# Nanobody edits against a Zooshikella HEAT repeat protein

The target was a HEAT repeat domain-containing protein from Zooshikella, possibly a single domain of it.

Target sequence: MLLADSLAESDWNKLKKIWTIKNISWQRRFADVLSAVDSPSACTVLIDMLYSDNDEVLEEVVDSLHSILQSNIHKFSLTNSQRDKLSSFLKRCGRLYKPKVELLLSSSN

Starting nanobody, numbered sequentially: EVQLVESGGGLVQAGESLRLSCAASGSIPSDALFGWYRQPPGKQREGVAAIDEYDEAYYAESVKGRFAISKANAKNTVYLQMNSLRPEDTAVYYCKVQSPRGPYWGQGTQVTVSS

Here is the predicted structure of the unmutated complex.
């Protein structure tokens, strides 16, 4: 929540470009913070993070998107490509995450 | 549709340099974000460097000061100059283009750094 609420649109555009080159710990923390930001731009960045190849990051992204969905703060939709990424993750994710991924897939159409 | 072909990988000794190239073709967005990623043996793929439409470069901490990304827009080609190579830089290196339709990846080029 911290400083993210004060970010300008140009700051969000830069974050969209650099998050992929930050280390995994940073990316996980970033995904967590994004769930608490009251900004459509933060949700957009979080959804873009579904393209991560790292399953620990994906777990955090799923947790954060699930939290946003449960809070009804923002509505969001996923592209077919993003849904395919989630469906692939569903097949290999831990049992803790399966219900959350399933809810995201059923609720975001 | 974007196609990416990496080249320039090989076997080098620690401390040496290597330059990778990524030739992009197809419908490349004017605001494309090009990136280099690497997958070390037995690990997941990790980001190395990126360059945006304004030629601003971004680097992972592990490669800052040693690697340089650059772009030749007339050729739709992105380069990664890798200096002071270390054995831990050993990986398959992939080129990526980020677009609104999602990421496009090359097939990868192997870089092996021996001590």
């Amino acid at each position: 929540m911290l400083l993210a609420d004060s970010l300008a649109e140009s700051d969000w555009n830069k974050l969209k470009k650099i998050w992929t080159i930050k280390n995994i710990s940073w990316q996980r923390r970033f995904a967590d913070v994004l769930s608490a930001v009251d900004s459509p731009s933060a949700c957009t960045v979080l959804i873009d993070m579904l393209y991560s190849d790292n399953d620990e990051v994906l777990e955090e992204v799923v947790d954060s998107l699930h939290s946003i969905l449960q809070s009804n703060i923002h509505k969001f939709s996923l592209t077919n490509s993003q849904r395919d990424k989630l469906s692939s993750f569903l097949k290999r994710c831990g049992r803790l995450y399966k219900p959350k991924v399933e809810l995201l897939l059923s609720s975001s159409n | 549709e974007v196609q990416l072909v990496e080249s320039g990988g090989g076997l080098v000794q620690a401390g040496e340099s290597l330059r990778l190239s990524c030739a992009a073709s197809g419908s490349i967005p004017s605001d494309a974000l090009f990136g280099w990623y690497r997958q070390p043996p037995g690990k997941q793929r990790e980001g190395v460097a990126a360059i945006d439409e304004y030629d601003e470069a971004y680097y992972a901490e592990s490669v800052k000061g040693r690697f340089a990304i650059s772009k030749a827009n007339a050729k739709n080609t992105v380069y990664l100059q890798m200096n002071s190579l270390r054995p831990e830089d050993t990986a398959v290196y992939y080129c990526k283009v980020q677009s609104p339709r999602g990421p496009y990846w090359g097939q990868g080029t192997q870089v092996t750094v021996s001590s």

All structures and effects were computed, with outcomes judged from interface scores, and none was measured by experiment.

## CDR3 beside target Y51

The first mutant was R101N/P103A, both in CDR3. R101 had grazed target Y51 and S81, and P103 had packed against target Y51. The pair was superior to the start by the score and became the running best. N101 made a backbone hydrogen bond to target S81, and A103 kept the packing. Binder K96 and Q98 gained hydrogen bonds to the target backbone at Y51 and D48, respectively, and Q98 also packed on target Y51, while framework Y37 let go of target T20. The loop probably settled differently, though this mutant could not separate the two edits.

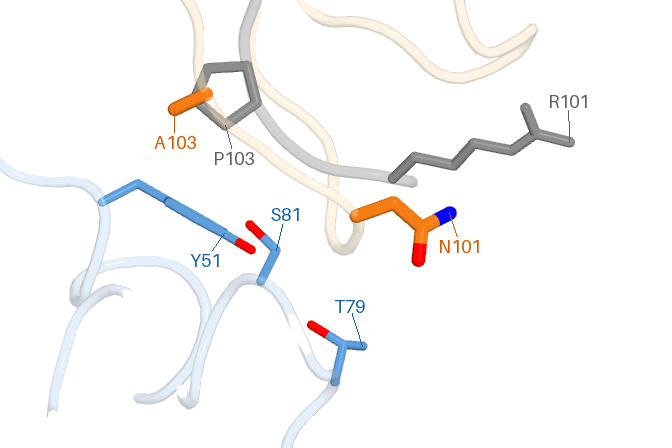
R101N/P103A near target Y51, T79 and S81, with old side chains gray, new ones orange and target residues blue. The close-ups each come from a single predicted structure, whose polar contacts are dashed; the text counts only contacts that most of the models share.

S99F enlarged a CDR3 serine that only brushed target Y51. It was far inferior to the running best by the score. The ring made no closer contact, although binder Y58 gained packing on target K14. The contacts did not explain the loss; the bulk may have strained the loop.

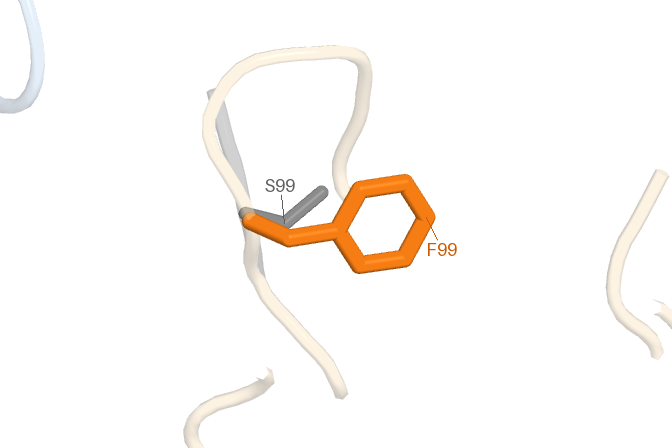
S99F, with no target residue close enough to draw.

## CDR1, CDR2 and position 101

L33D/Y59F changed a CDR1 leucine that packed on target K17 and a CDR2 tyrosine that grazed target I21. A large drop in affinity was predicted, and the complex could not be modelled with confidence. Aspartate might pair with lysine, but it offers little nonpolar surface for the lysine's hydrocarbon stem. Either edit could have been responsible.

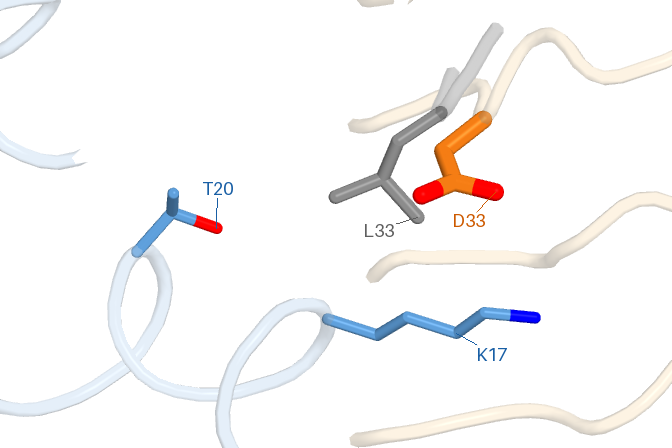
L33D near target K17 and T20.

N101L replaced the CDR3 asparagine whose backbone bonded to target S81. By the score, this mutant fell far below the running best. No reliable pose emerged. Leucine has the same backbone groups, so the cause may have been a changed loop shape or a greasy side chain in polar surroundings.

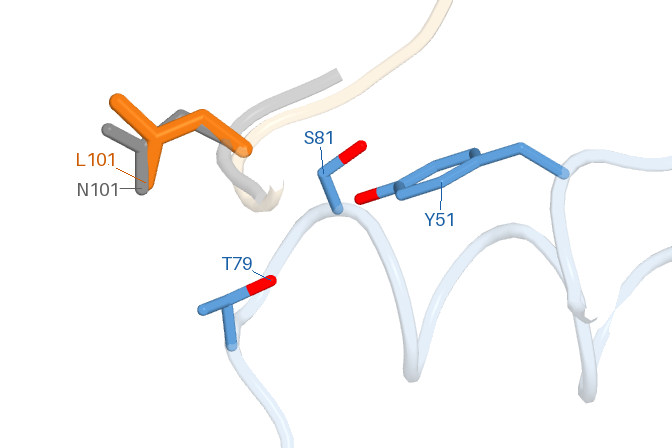
N101L laid onto the earlier design's pose, near target Y51, T79 and S81.

In CDR2, A50E/Y59T altered two residues at the edge of contact, A50 with target T20 and I21, and Y59 with target I21. The pair was expected to reduce affinity sharply, and its placement was uncertain. A carboxylate beside a largely nonpolar patch could be costly, but neither edit was tried alone.

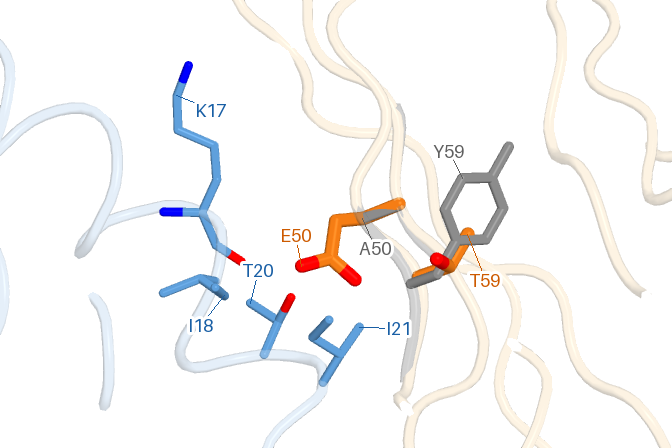
A50E/Y59T laid onto the earlier design's pose, near target K17, I18, T20 and I21.

L33N put a neutral amide in place of the leucine lying against target K17. It scored as far inferior, with no dependable binding pose. Since this edit came alone and added no charge, it suggested that leucine's nonpolar packing mattered.

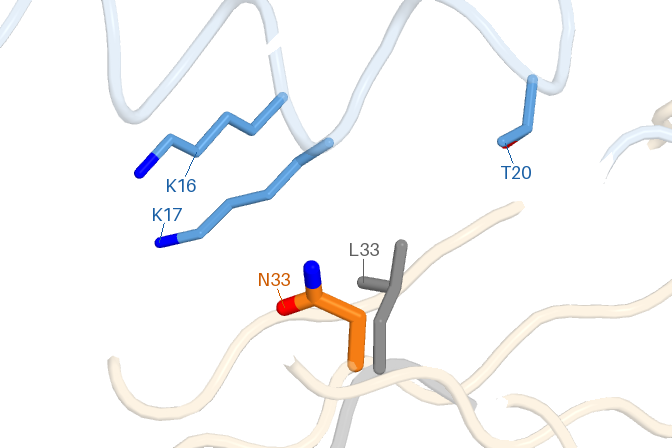
L33N near target K16, K17 and T20.

## Contacts around target D48, Y51 and K17

Q98K changed the CDR3 glutamine that bonded to the backbone of target D48 and packed on target Y51. The edit was expected to enhance affinity and was carried into the running best. K98 formed a salt bridge with target D48 and packed against target W19, D48 and Y51. Lysine probably suited the site twice over, laying its stem along the aromatic rings and bringing its charge to the acid.

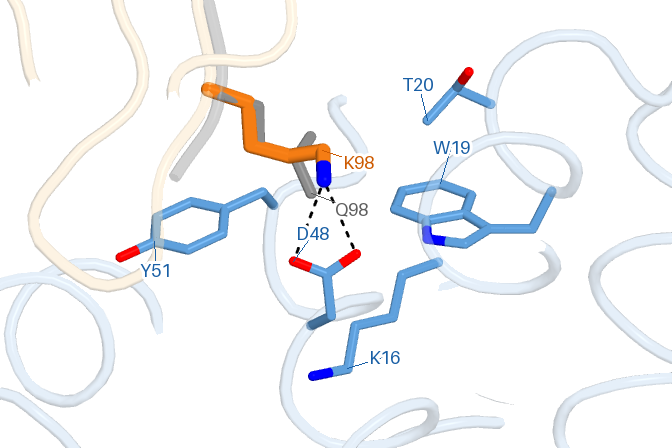
Q98K among target K16, W19, T20, D48 and Y51.

L33M/E53Q edited two partners of target K17: L33 packed on it, and E53 in CDR2 made a salt bridge to it. The mutant was much inferior by the score and had no trustworthy pose. Glutamine removed the charge, and methionine traded a branched side chain for a more flexible one, so either could have loosened the hold.

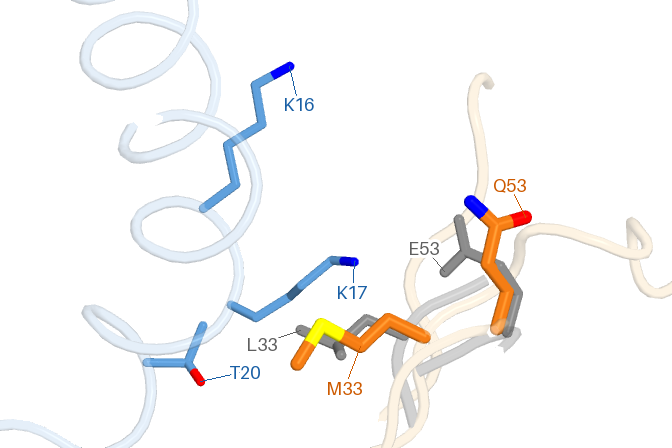
L33M/E53Q laid onto the earlier design's pose, near target K16, K17 and T20.

G102R added a long, charged side chain to a CDR3 glycine whose backbone bonded to target Y51. Predicted affinity fell steeply. That bond survived and binder N101 added another, but K98 lost its packing on target W19 and P100 lost its backbone bond to target T79. The arginine seemed to disturb its neighbours in the loop.

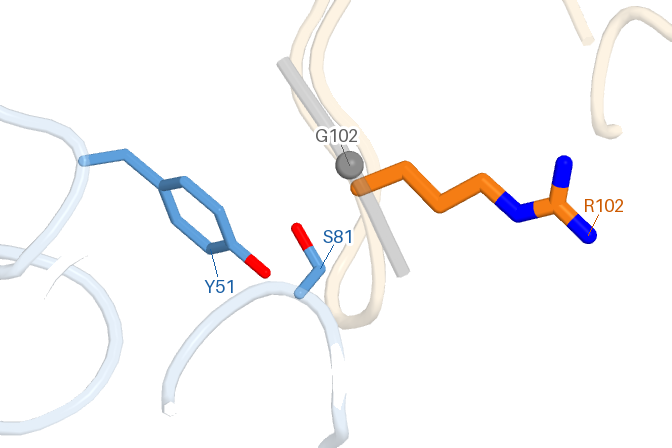
G102R near target Y51 and S81.

K98Y exchanged the lysine that packed on target W19 and Y51 and paired with target D48. The score placed it far below the running best, and no convincing pose was found. Tyrosine could not supply the salt bridge, and its rigid ring may have fitted poorly where a flexible chain had lain.

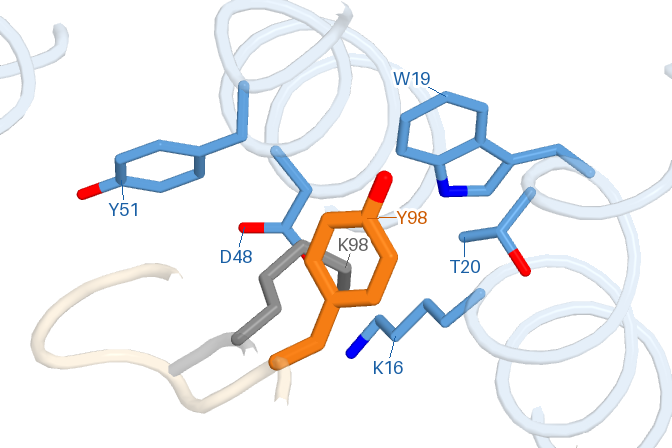
K98Y among target K16, W19, T20, D48 and Y51.

G102V returned to the glycine with the backbone bond to target Y51. This mutant was about level by the score and was not kept. Valine lost the bond and only skimmed target Y51 and S81. Apparently neither glycine nor that bond was essential, which pointed to length or charge as the trouble with arginine.

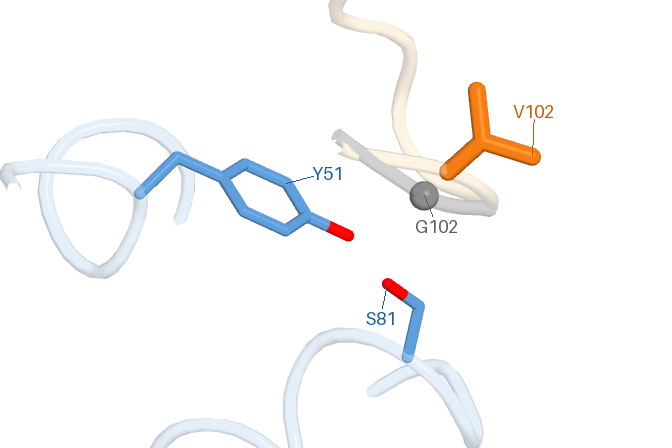
G102V near target Y51 and S81.

S99Y/G102K combined edits at the serine grazing target Y51 and the glycine bonded to it. It was expected to reduce affinity greatly, and the nanobody could not be placed reliably. Each edit resembled an earlier costly one, a ring at 99 or a long cation at 102, so both were suspects.

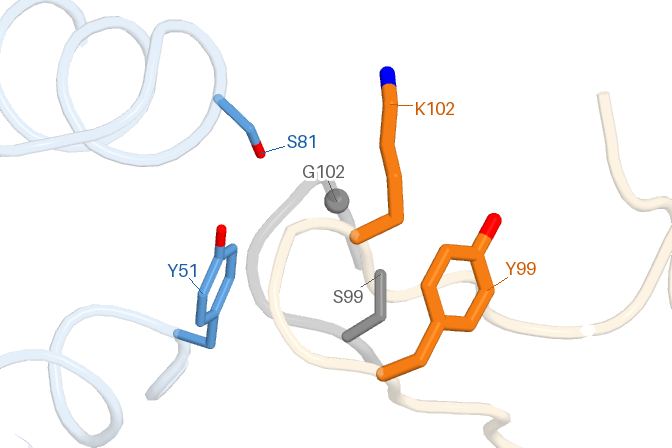
S99Y/G102K near target Y51 and S81.

## CDR2 and the CDR3 loop

Y59I replaced the CDR2 tyrosine that lightly touched target I21. Superior by the score, it joined the running best. I59 touched target I21 just as lightly, so the contacts did not account for the gain. Isoleucine favors extended backbones and may have steadied this stretch. Phenylalanine and threonine had been tried here only alongside other edits and offered no clean comparison.

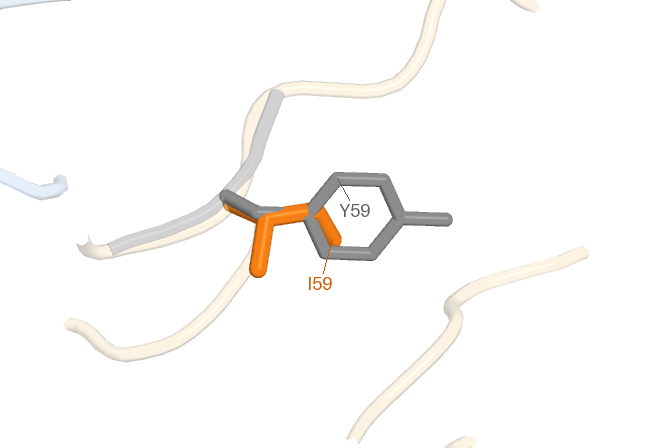
Y59I, with no target residue close enough to draw.

A103P restored the starting proline where alanine packed on target Y51. The reversion was far inferior by the score. Proline still packed there, and the framework made contacts from Y37 to target T20 and Q44 to target N54. However, K96 lost its bond to the target Y51 backbone, and K98 lost its packing on target W19 and D48. This isolated a benefit of alanine, whose freer backbone probably let both lysines seat properly.

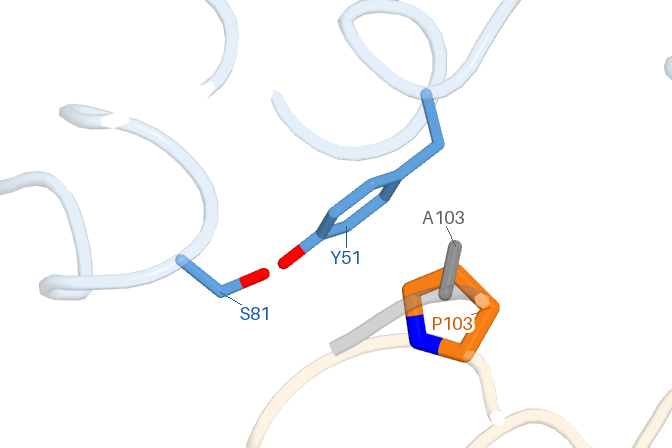
A103P near target Y51 and S81.

A50W put the largest side chain in place of the CDR2 alanine that skimmed target T20 and I21. It was predicted to reduce affinity severely, and the pose became uncertain. Together with the earlier glutamate mutant, this suggested little spare room at position 50.

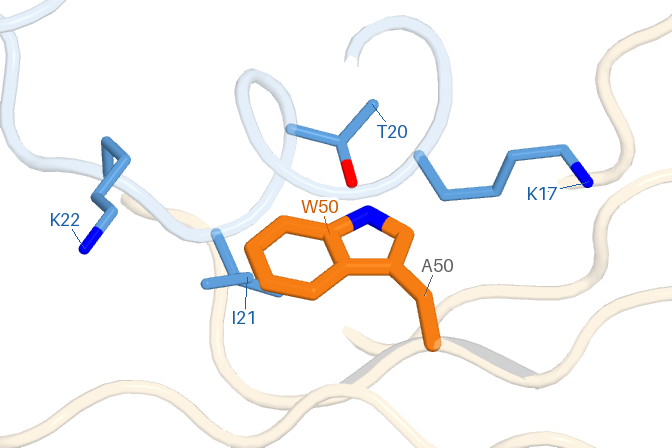
A50W laid onto the earlier design's pose, near target K17, T20, I21 and K22.

E53T shortened and neutralized the CDR2 glutamate paired with target K17. This mutant proved much inferior by the score. T53 had no stable contact with the target, and K98 lost both a bond to the backbone of target K16 and its packing on target W19 and D48. The salt bridge may therefore have helped position the whole nanobody.

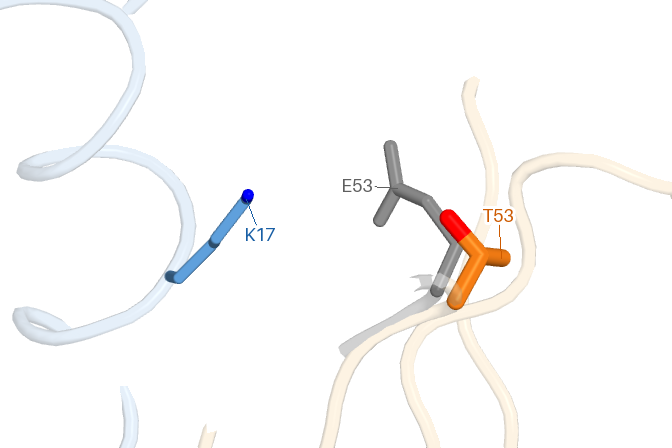
E53T near target K17.

P100L changed the CDR3 proline whose backbone bonded to target Y51, T79 and Q82. A large loss of affinity was expected. The pose shifted, with L100 packing on target N13 and K16 and making a backbone bond to the latter. Binder D31, L33 and Y37 gained contacts with target K17, I18 and T20, respectively, but D52 and Y58 lost their hold on target K17. Proline's rigidity had probably kept the loop shaped for its original site.

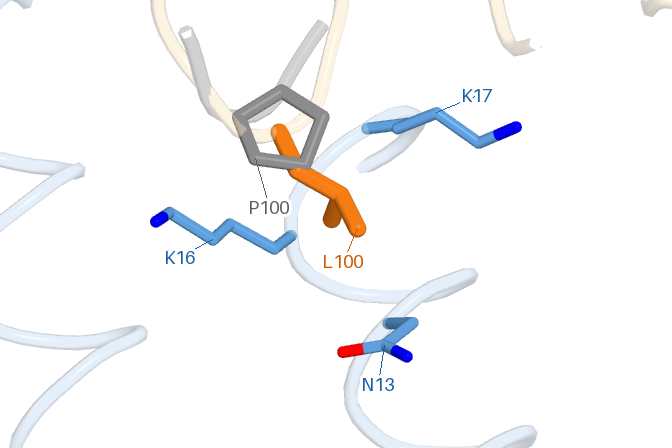
P100L with the old binder laid onto the new pose, near target N13, K16 and K17.

S99T added a methyl group to the serine beside target Y51. It was inferior by the score, though less drastically than the aromatic mutants had been. T99 still made only glancing contact, while binder Q44 and N101 gained hydrogen bonds to target N54 and S81. These contacts left the decline unexplained, but the series was consistent with a preference for a small residue.

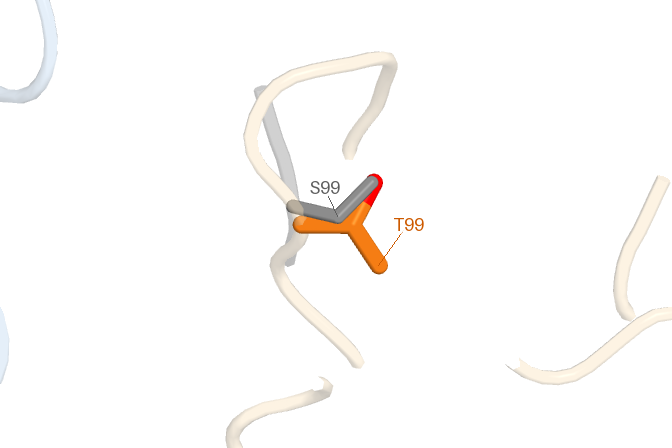
S99T, with no target residue close enough to draw.

## What this target wants

The best design carried Y59I/Q98K/R101N/P103A. It was far superior to the start by the score, and its interface was predicted with confidence.

Final sequence: EVQLVESGGGLVQAGESLRLSCAASGSIPSDALFGWYRQPPGKQREGVAAIDEYDEAYIAESVKGRFAISKANAKNTVYLQMNSLRPEDTAVYYCKVKSPNGAYWGQGTQVTVSS

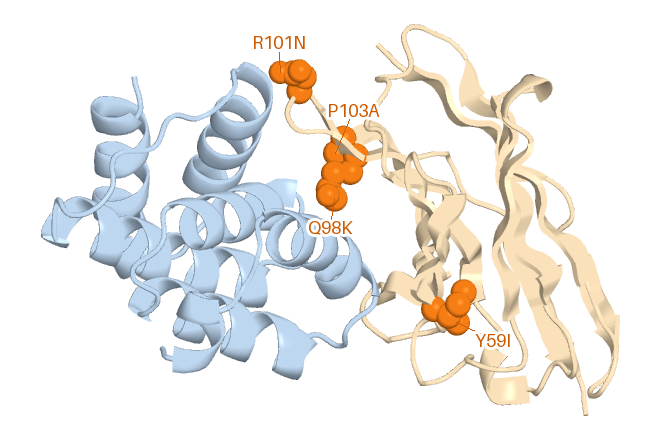
The whole final complex, with the target pale blue, the binder pale orange and side chains that differ from the start as orange spheres.

The predictions favored a binder that held two helical patches. At target K17, that meant acidic D52 and E53 for the charge, with L33 and Y58 providing packing. Nearby, binder E56 paired with target K14.

Around target W19, D48 and Y51, they favored a long, positive side chain at binder 98 and a CDR3 shaped for hydrogen bonding through K96 and the P100 backbone, with asparagine at 101 and alanine at 103. Framework R45 and W105 met target D53 in a loop, although neither was edited. Isoleucine was preferred to tyrosine at 59 for reasons that remained unclear.

The predictions argued against polar residues at 33, loss of the acid at 53, bulk at 50 or 99, tyrosine at 98, leucine at 100 or 101, a long cation at 102 and proline at 103. New contacts elsewhere did not make up for loosening either main patch.